# An antibody Fv against a copper-transporter domain

A histidine set between two cysteines, where a loop turns into a helix, is the most distinctive residue of this site. It belongs to a small domain of putative copper-exporting P-type ATPase A from Methanosarcinaceae, and the binder is an antibody Fv with a heavy chain (HC) and a light chain (LC).

Target sequence: MTQEIININGMMCGHCQATVEKAIKAVKGVKNVKVDLEKKQAAVEYDDAATDMSKIKKAVTDAGYEVVV

Starting design: VH: QVQLQQSRAELARPGASVKMSCKASGYTYTGYTIQWVKQRPGQALEWIGYIDLSNGYTKNNQKFKDKATLTADKSSSTAYMQLSSLTSDDSAVYYCARMDYDIMYWGQGTTLTVSS VL: DIVLTQSPAILSVTPGDSVSLSCRASQSVDDPFHWYQQRSHESPRLLITYATTLESGIPSRFSGNGSGTDFTLNINSVETEDFGMYFCQQPYPNTITFGGGTKLEIK

Predicted complex (target, then binder):
């Protein structure tokens, strides 16, 4: 299990938090996600045999949010 | 309780620029967003964009990308909107609103009149 | 982007009538969907949050229903203070969309 932090811009509201969490949870291999609106971060736990950060970050950008590099 | 105090009504000539303000008071935490909304007389509300006071991040409605510039002063909890190259179409009431979760809390509005 | 289409644009009624205002979204909306009232020369006033939740201090003659793409604001027995503009709003995914408004006016 791998844990990573993704920095995200564009989350302006509580619904944004829920949307990003839902998008990341839908990626196969993601175990857990927690979004912190104040820190502008998503903490993600995933199985690196099943997925990778590229797929998780794509889920965030596909949901309409900006991943900070 | 948070109050949003917007700057006074503005009168401007075509081609000029104007900068209006939206000051949050009664709350010192600046981790929220300030939304800007345009309303011409008798017309619908148009979302201009927002600024995140915690880090200065902005997102604009594409319609307003060359018209409105959003800035902030985090230390004074004040958001600013500058409107450039004014035309009569820019005459409107401009609201700021604080976004708290999914709910907007509105300022009183700033009226801009653009006339020759 | 989601487009919110309100109908009718103008609704002329007599006090005491019951009315329904429609807002249709161009694609399904799962959660935050709000209704606002705006009287002349005033800031918008929040009436209904999350399609159905009546805000504190709003009279019980107001109610909301709907989900997905079709949302309705109901006013049972319109009173004279209810005349004005009504807007639906959706702050999703990272933009804010307002409906074009319904003007509720006296017949």
């Amino acid at each position: 299990m791998t844990q990573e932090i993704i920095n995200i811009n564009g989350m302006m509201c509580g619904h944004c938090q829920a949307t990003v969490e839902k998008a990341i949870k839908a990626v196969k291999g993601v175990k857990n996600v927690k979004v912190d609106l104040e820190k502008k971060q998503a903490a993600v736990e995933y199985d690196d045999a099943a997925t990778d950060m590229s797929k998780i970050k794509k889920a965030v950008t596909d949901a309409g949010y900006e991943v900070v590099v | 309780q948070v109050q949003l105090q917007q700057s006074r009504a503005e009168l401007a000539r075509p081609g000029a620029s104007v900068k209006m303000s939206c000051k949050a008071s009664g709350y010192t935490y600046t981790g929220y967003t300030i939304q800007w909304v345009k309303q011409r007389p008798g017309q619908a509300l148009e979302w201009i964009g927002y600024i995140d006071l915690s880090n200065g991040y902005t997102k604009n409605n594409q319609k307003f990308k060359d018209k409105a510039t959003l800035t902030a002063d985090k230390s004074s909890s004040t958001a600013y909107m500058q409107l450039s190259s004014l035309t009569s179409d820019d005459s409107a009431v401009y609201y700021c609103a604080r976004m708290d979760y999914d709910i907007m809390y509105w300022g009183q509005g700033t009226t801009l009149t653009v006339s020759s | 982007d989601i487009v919110l289409t309100q109908s009718p644009a103008i609704l002329s009624v007599t006090p005491g009538d019951s009315v329904s205002l429609s807002c249709r979204a161009s694609q399904s909306v799962d959660d935050p969907f709000h209704w606002y009232q705006q009287r002349s020369h005033e800031s918008p006033r929040l009436l209904i949050t999350y399609a159905t939740t009546l805000e504190s201090g709003i009279p019980s003659r107001f109610s909301g229903n709907g989900s997905g793409t079709d949302f309705t604001l109901n006013i049972n027995s319109v009173e004279t203070e209810d005349f004005g503009m009504y807007f639906c709003q959706q702050p999703y995914p990272n933009t804010i969309t307002f409906g074009g408004g319904t003007k509720l006016e006296i017949k």

All structures and binding outcomes here are computed, and none has been measured. Numbering runs sequentially along each chain, without an antibody scheme. Each step tests a mutation against the current lead, the best design up to that point.

## Step 1: LC P32E

The starting design has no reliably modelled pose, so its contacts are unknown. LC P32E replaces a rigid CDR-L1 proline with a flexible, acidic glutamate. The variant scores about level with the start and is set aside. Its placement remains uncertain.

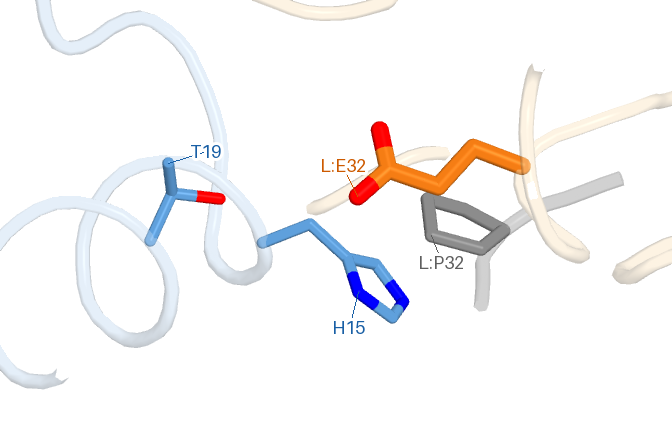
LC P32E is shown with the old side chain in gray, the new one in orange, and target H15 and T19 in blue. In every panel, a dashed line is a polar contact in that particular model; the description keeps to bonds found in a majority of the models.

## Step 2: HC Y57E

Glutamate replaces a CDR-H2 tyrosine whose partners are unknown. The mutation is predicted to diminish binding and is dropped. Without a dependable pose, losing the ring cannot be told apart from gaining the charge.

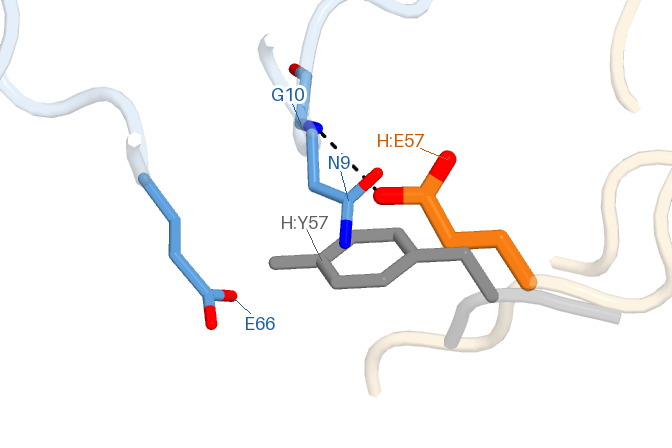
HC Y57E is shown with target N9, G10 and E66.

## Step 3: LC Y92N

In CDR-L3, another tyrosine with no assigned contacts becomes a smaller, polar asparagine. By the model, this variant is less likely to bind, so the tyrosine stays. Neither structure is certain enough to explain why.

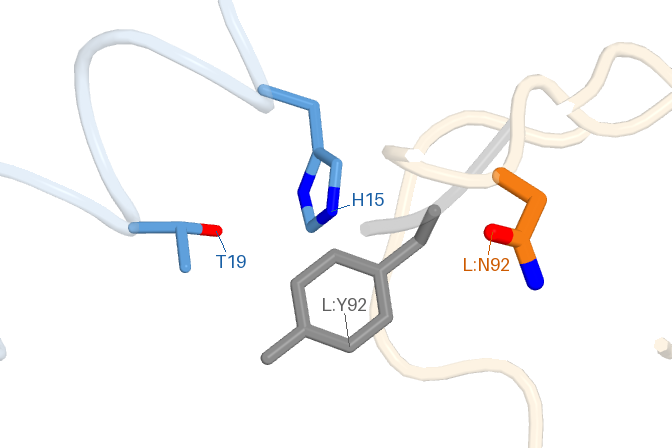
LC Y92N appears with target H15 and T19.

## Step 4: HC S54I

HC S54I puts a branched hydrocarbon in place of a small CDR-H2 serine, whose contacts are likewise undefined. Expected affinity hardly moves and no clear pose emerges, leaving the start as the current lead.

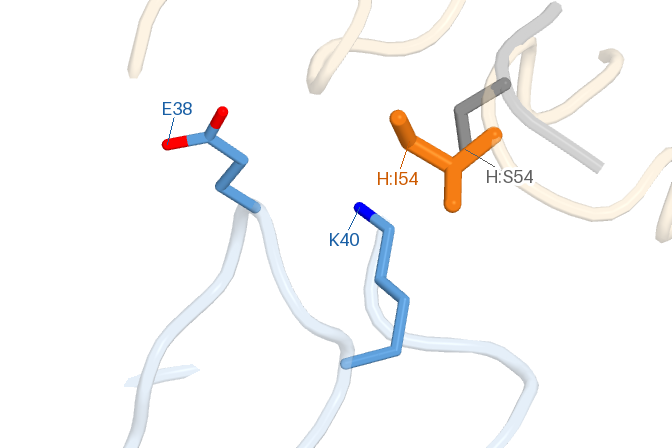
HC S54I is drawn with target E38 and K40.

## Step 5: HC Y57V

Valine offers HC position 57 a short, nonpolar alternative to tyrosine. It scores below the current lead and is discarded. The pose stays unresolved, but the result suggests that hydrophobic character alone cannot replace the ring.

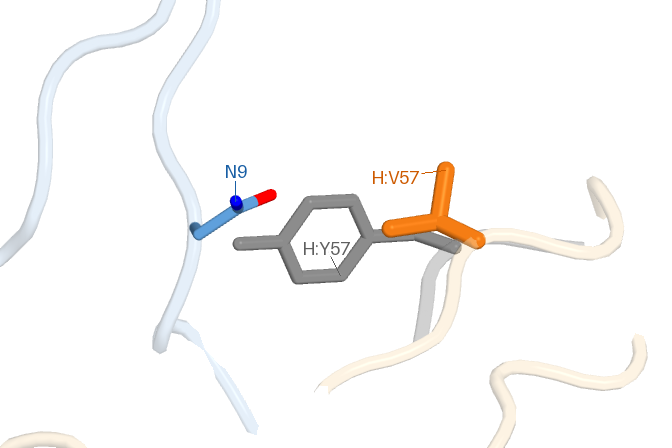
HC Y57V is shown with target N9, with the old binder laid onto the new pose.

## Step 6: HC Y57A

Alanine cuts the same tyrosine back to a methyl group. This is expected to reduce affinity and is not kept. There are still no trustworthy contacts, though losses with acidic, branched and tiny replacements hint that tyrosine itself contributes something.

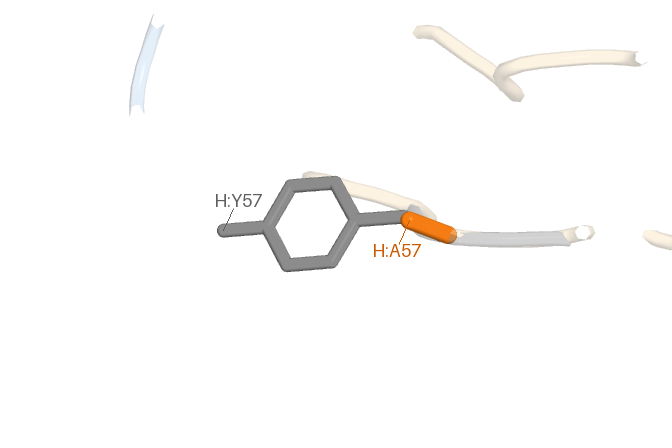
HC Y57A is shown with the old binder laid onto the new pose and no target residue near enough to draw.

## Step 7: HC G31S

A CDR-H1 glycine with no known partner gains a small side chain. The variant is about as likely to bind as the current lead, by the model, and glycine is retained. The serine makes no persistent contact with the target, which may explain the indifference.

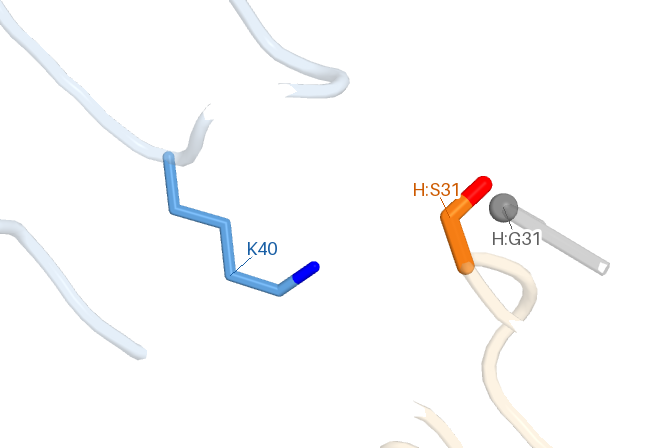
HC G31S appears with target K40.

## Step 8: HC Y50F

HC Y50F removes the hydroxyl from a CDR-H2 tyrosine whose contacts are undetermined. The mutation is predicted to boost binding, and the variant becomes the current lead.

The complex now has a readable pose, with the phenylalanine resting against target G10 and M12 in the loop before the cysteines. Glycine lets a ring approach the backbone closely, while methionine supplies a pliable, nonpolar surface. A hydroxyl is costly to bury without a hydrogen-bond partner, so its removal plausibly lets the ring settle there.

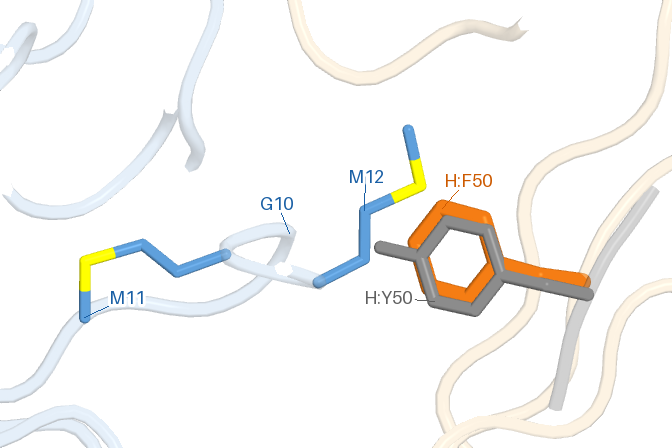
HC Y50F is shown with target G10, M11 and M12.

## Step 9: HC S54T

HC S54, which only grazes target K40, becomes threonine. The variant scores much like the current lead and is not adopted. Threonine brushes target E38 and K40, apparently too lightly for its extra methyl to matter.

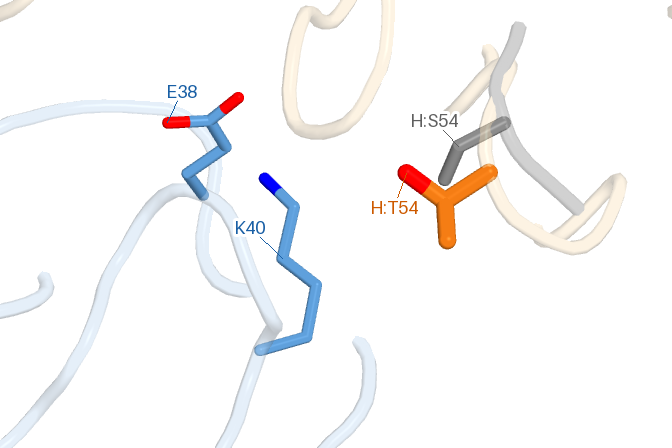
HC S54T is drawn with target E38 and K40.

## Step 10: LC P93R

Arginine replaces a CDR-L3 proline that makes only glancing contact with target A63 and Y65. The change is expected to enhance affinity and joins HC Y50F in the current lead.

LC R93 packs against target A63, and its backbone forms hydrogen bonds with target H15 and Y65. Elsewhere, HC S54 gains a hydrogen bond to target K40. Proline restricts the backbone and lacks an amide hydrogen, so the benefit may owe as much to removing proline as to adding arginine, which forms no salt bridge with the target.

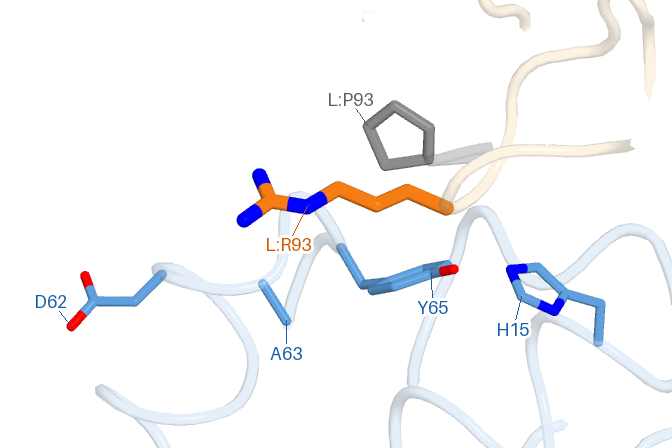
LC P93R appears with target H15, D62, A63 and Y65.

## Step 11: HC Y57K

In the current lead, HC Y57 lies against target N9, G10 and E66. Exchanging it for lysine makes the design far less likely to bind, by the model, and the mutation is rejected. The pose becomes uncertain again. A positive charge might seem a good match for target E66, but it apparently cannot make up for the ring's broad packing surface.

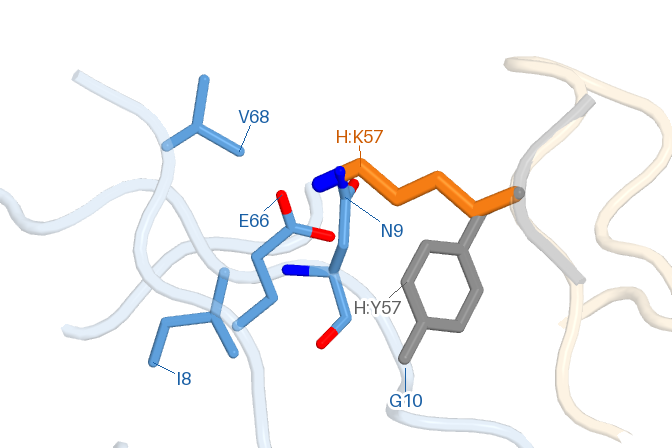
HC Y57K is laid onto the earlier design's pose, with target I8, N9, G10, E66 and V68.

## Step 12: HC Y101L

Leucine replaces HC Y101 in CDR-H3, which packs against target G14 and L37 and shares a backbone-to-backbone hydrogen bond with G14. Predicted binding is essentially unchanged, and tyrosine stays. Leucine merely skims target M12, C13 and G14, so the contacts do not explain why it does as well.

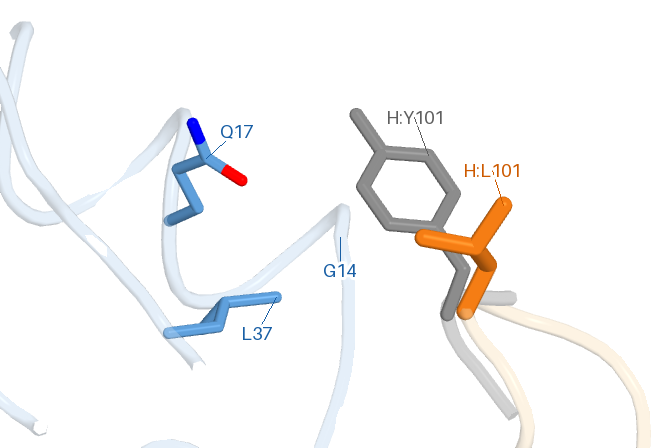
HC Y101L is shown with target G14, Q17 and L37.

## Step 13: HC F50L

HC F50L trades the ring resting on target G10 and M12 for a smaller, branched side chain. The variant scores far below the current lead and is dropped.

Leucine scarcely reaches target M12. Two hydrogen bonds also disappear, one from HC Y101 to the backbone of target G14 and one from LC N94 to the backbone of target G10. The ring probably helps seat the target loop where both chains can engage it.

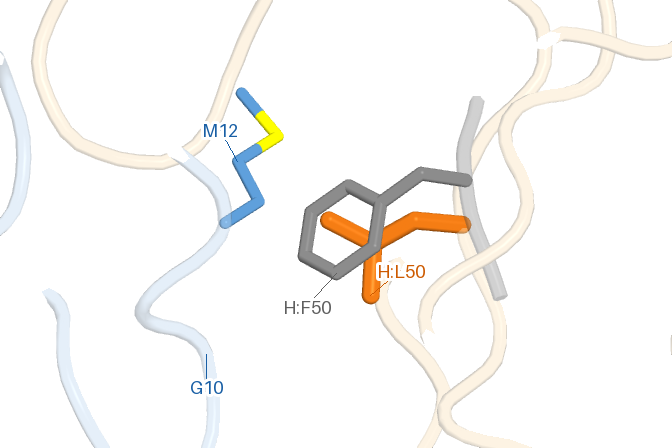
HC F50L is drawn with target G10 and M12.

## Step 14: HC D52Y

HC D52 in CDR-H2 forms a salt bridge with target K40. Mutation to tyrosine is predicted to diminish binding, so aspartate is retained.

The tyrosine packs against target N9, M11 and K40 and hydrogen-bonds to the backbone of G10 and M11. Those additions seem not to repay the lost charge pair, a reminder that more contacts need not make a better interface.

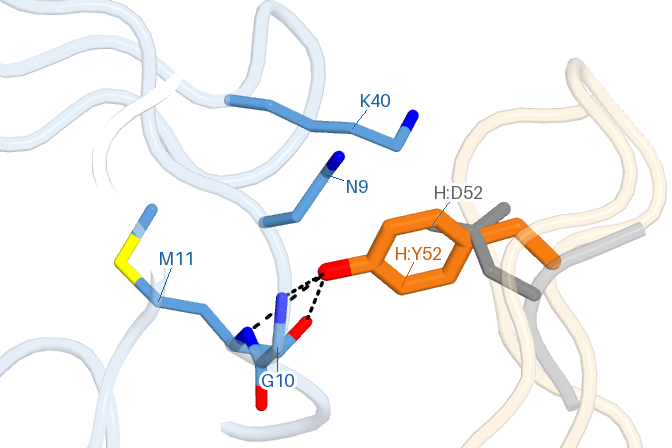
HC D52Y appears with target N9, G10, M11 and K40.

## Step 15: HC Y57M

Methionine, long and nonpolar, replaces the tyrosine that spans target N9, G10 and E66. It is expected to reduce affinity sharply and is not kept. Contact with N9 and G10 survives, but contact with E66 does not. A flexible chain presumably covers this patch less well than a rigid, flat ring.

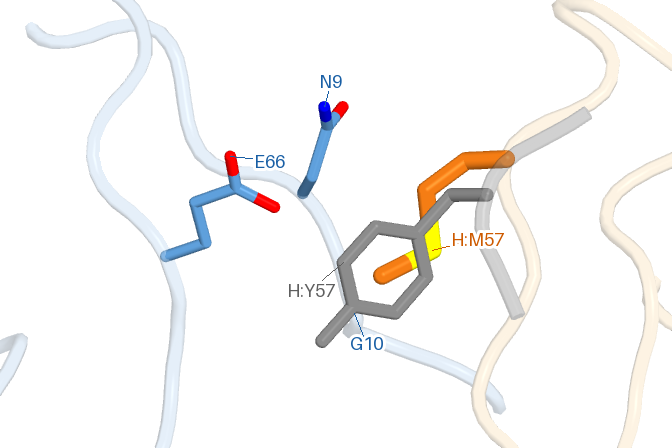
HC Y57M is shown with target N9, G10 and E66.

## Step 16: HC Y57R

Arginine brings a flat, positively charged group to the same position, in place of the ring on target N9, G10 and E66. The result scores far below the current lead, which stands. No reliable pose remains. As with lysine, the chance to pair with an acid appears a poor exchange for aromatic packing.

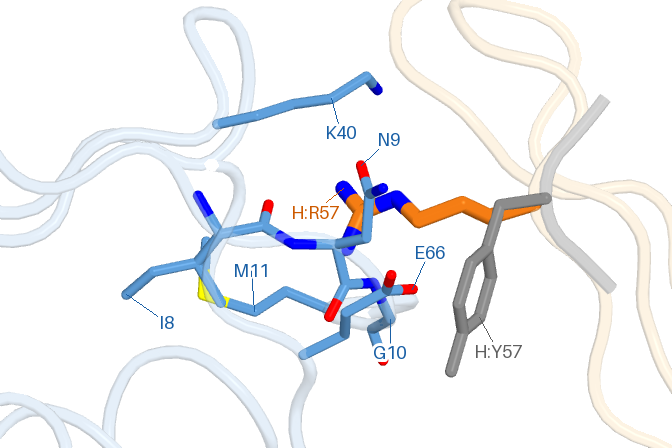
HC Y57R is laid onto the earlier design's pose, with target I8, N9, G10, M11, K40 and E66.

## Step 17: HC S54I

HC S54I returns in a design where the serine hydrogen-bonds to target K40. By the model, binding is about equally likely, and serine remains. Isoleucine packs against K40 instead. Lysine has both a charged tip and a hydrocarbon stem, so one kind of contact may offset the other.

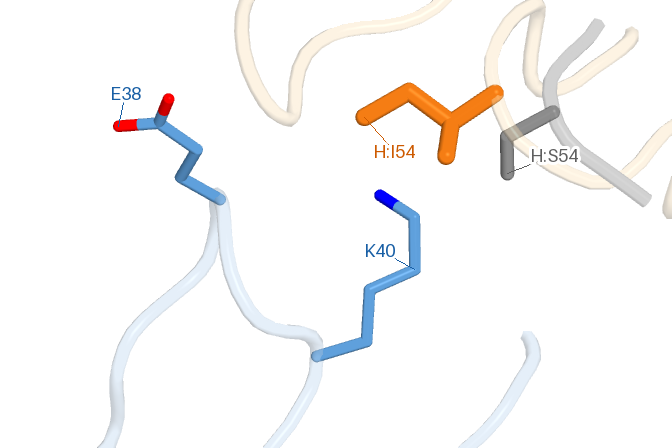
HC S54I appears with target E38 and K40.

## Step 18: LC P91L

Leucine replaces LC P91, a CDR-L3 proline that rests against target H15. This mutation is predicted to boost binding greatly and is carried forward.

Leucine itself makes only faint contact with target M12 and C13. However, HC D102 shifts its packing from target G14 to H15, and LC D30 gains a salt bridge with target K22. The benefit is therefore probably indirect: replacing proline may let the surrounding loops fit more closely around the histidine and its helix.

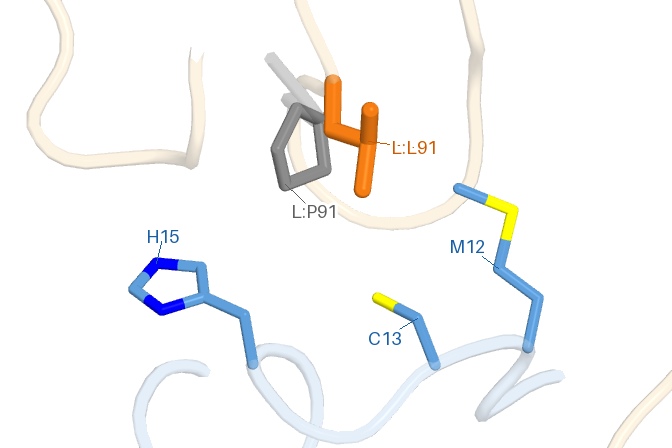
LC P91L is drawn with target M12, C13 and H15.

## The design with HC Y50F and LC P91L/P93R

The best design overall combines HC Y50F with LC P91L/P93R. It scores far above the start, and its interface is predicted with confidence.

Final sequence: VH: QVQLQQSRAELARPGASVKMSCKASGYTYTGYTIQWVKQRPGQALEWIGFIDLSNGYTKNNQKFKDKATLTADKSSSTAYMQLSSLTSDDSAVYYCARMDYDIMYWGQGTTLTVSS VL: DIVLTQSPAILSVTPGDSVSLSCRASQSVDDPFHWYQQRSHESPRLLITYATTLESGIPSRFSGNGSGTDFTLNINSVETEDFGMYFCQQLYRNTITFGGGTKLEIK

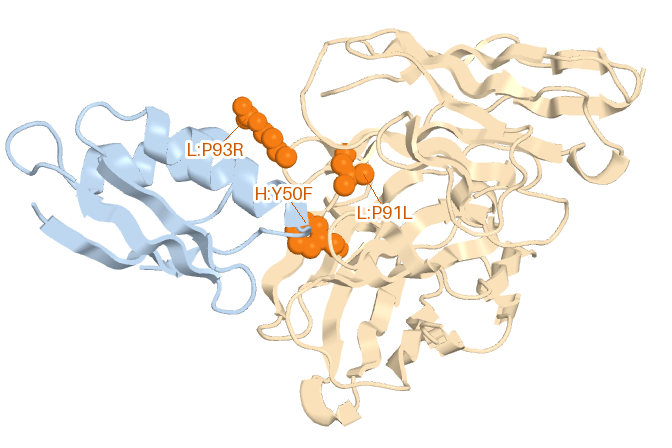
The whole final complex shows the target in pale blue, the binder in pale orange, and side chains that differ from the start as orange spheres.

## What this target wants from a binder

Along the target loop from N9 to M12, the predictions favor two aromatic rings: phenylalanine at HC 50 against G10 and M12, and tyrosine at HC 57 across N9, G10 and E66. HC T33, LC N94 and LC I96 also gather around target M12, while HC M99 covers target C13.

Polar contacts surround this packing, although most are not tested by mutation. HC T33, Y101 and D102 and LC N94 hydrogen-bond to the target backbone. Target H15 is held by HC D102, LC D31 and LC P32. Aspartates answer two target lysines, with HC D52 meeting K40 and LC D30 meeting K22.

In CDR-L3, the predictions favor leucine at LC 91 and arginine at LC 93 over proline, perhaps for the loop shape they allow. In the final model, that arginine packs against target A63 and hydrogen-bonds to the backbone of target D62. HC 54 and HC 101 tolerate the substitutions tried but gain nothing from them. The changes to avoid, by the model, are removing the ring at HC 50 or HC 57, keeping the hydroxyl at HC 50, and trading the HC D52 salt bridge for aromatic bulk.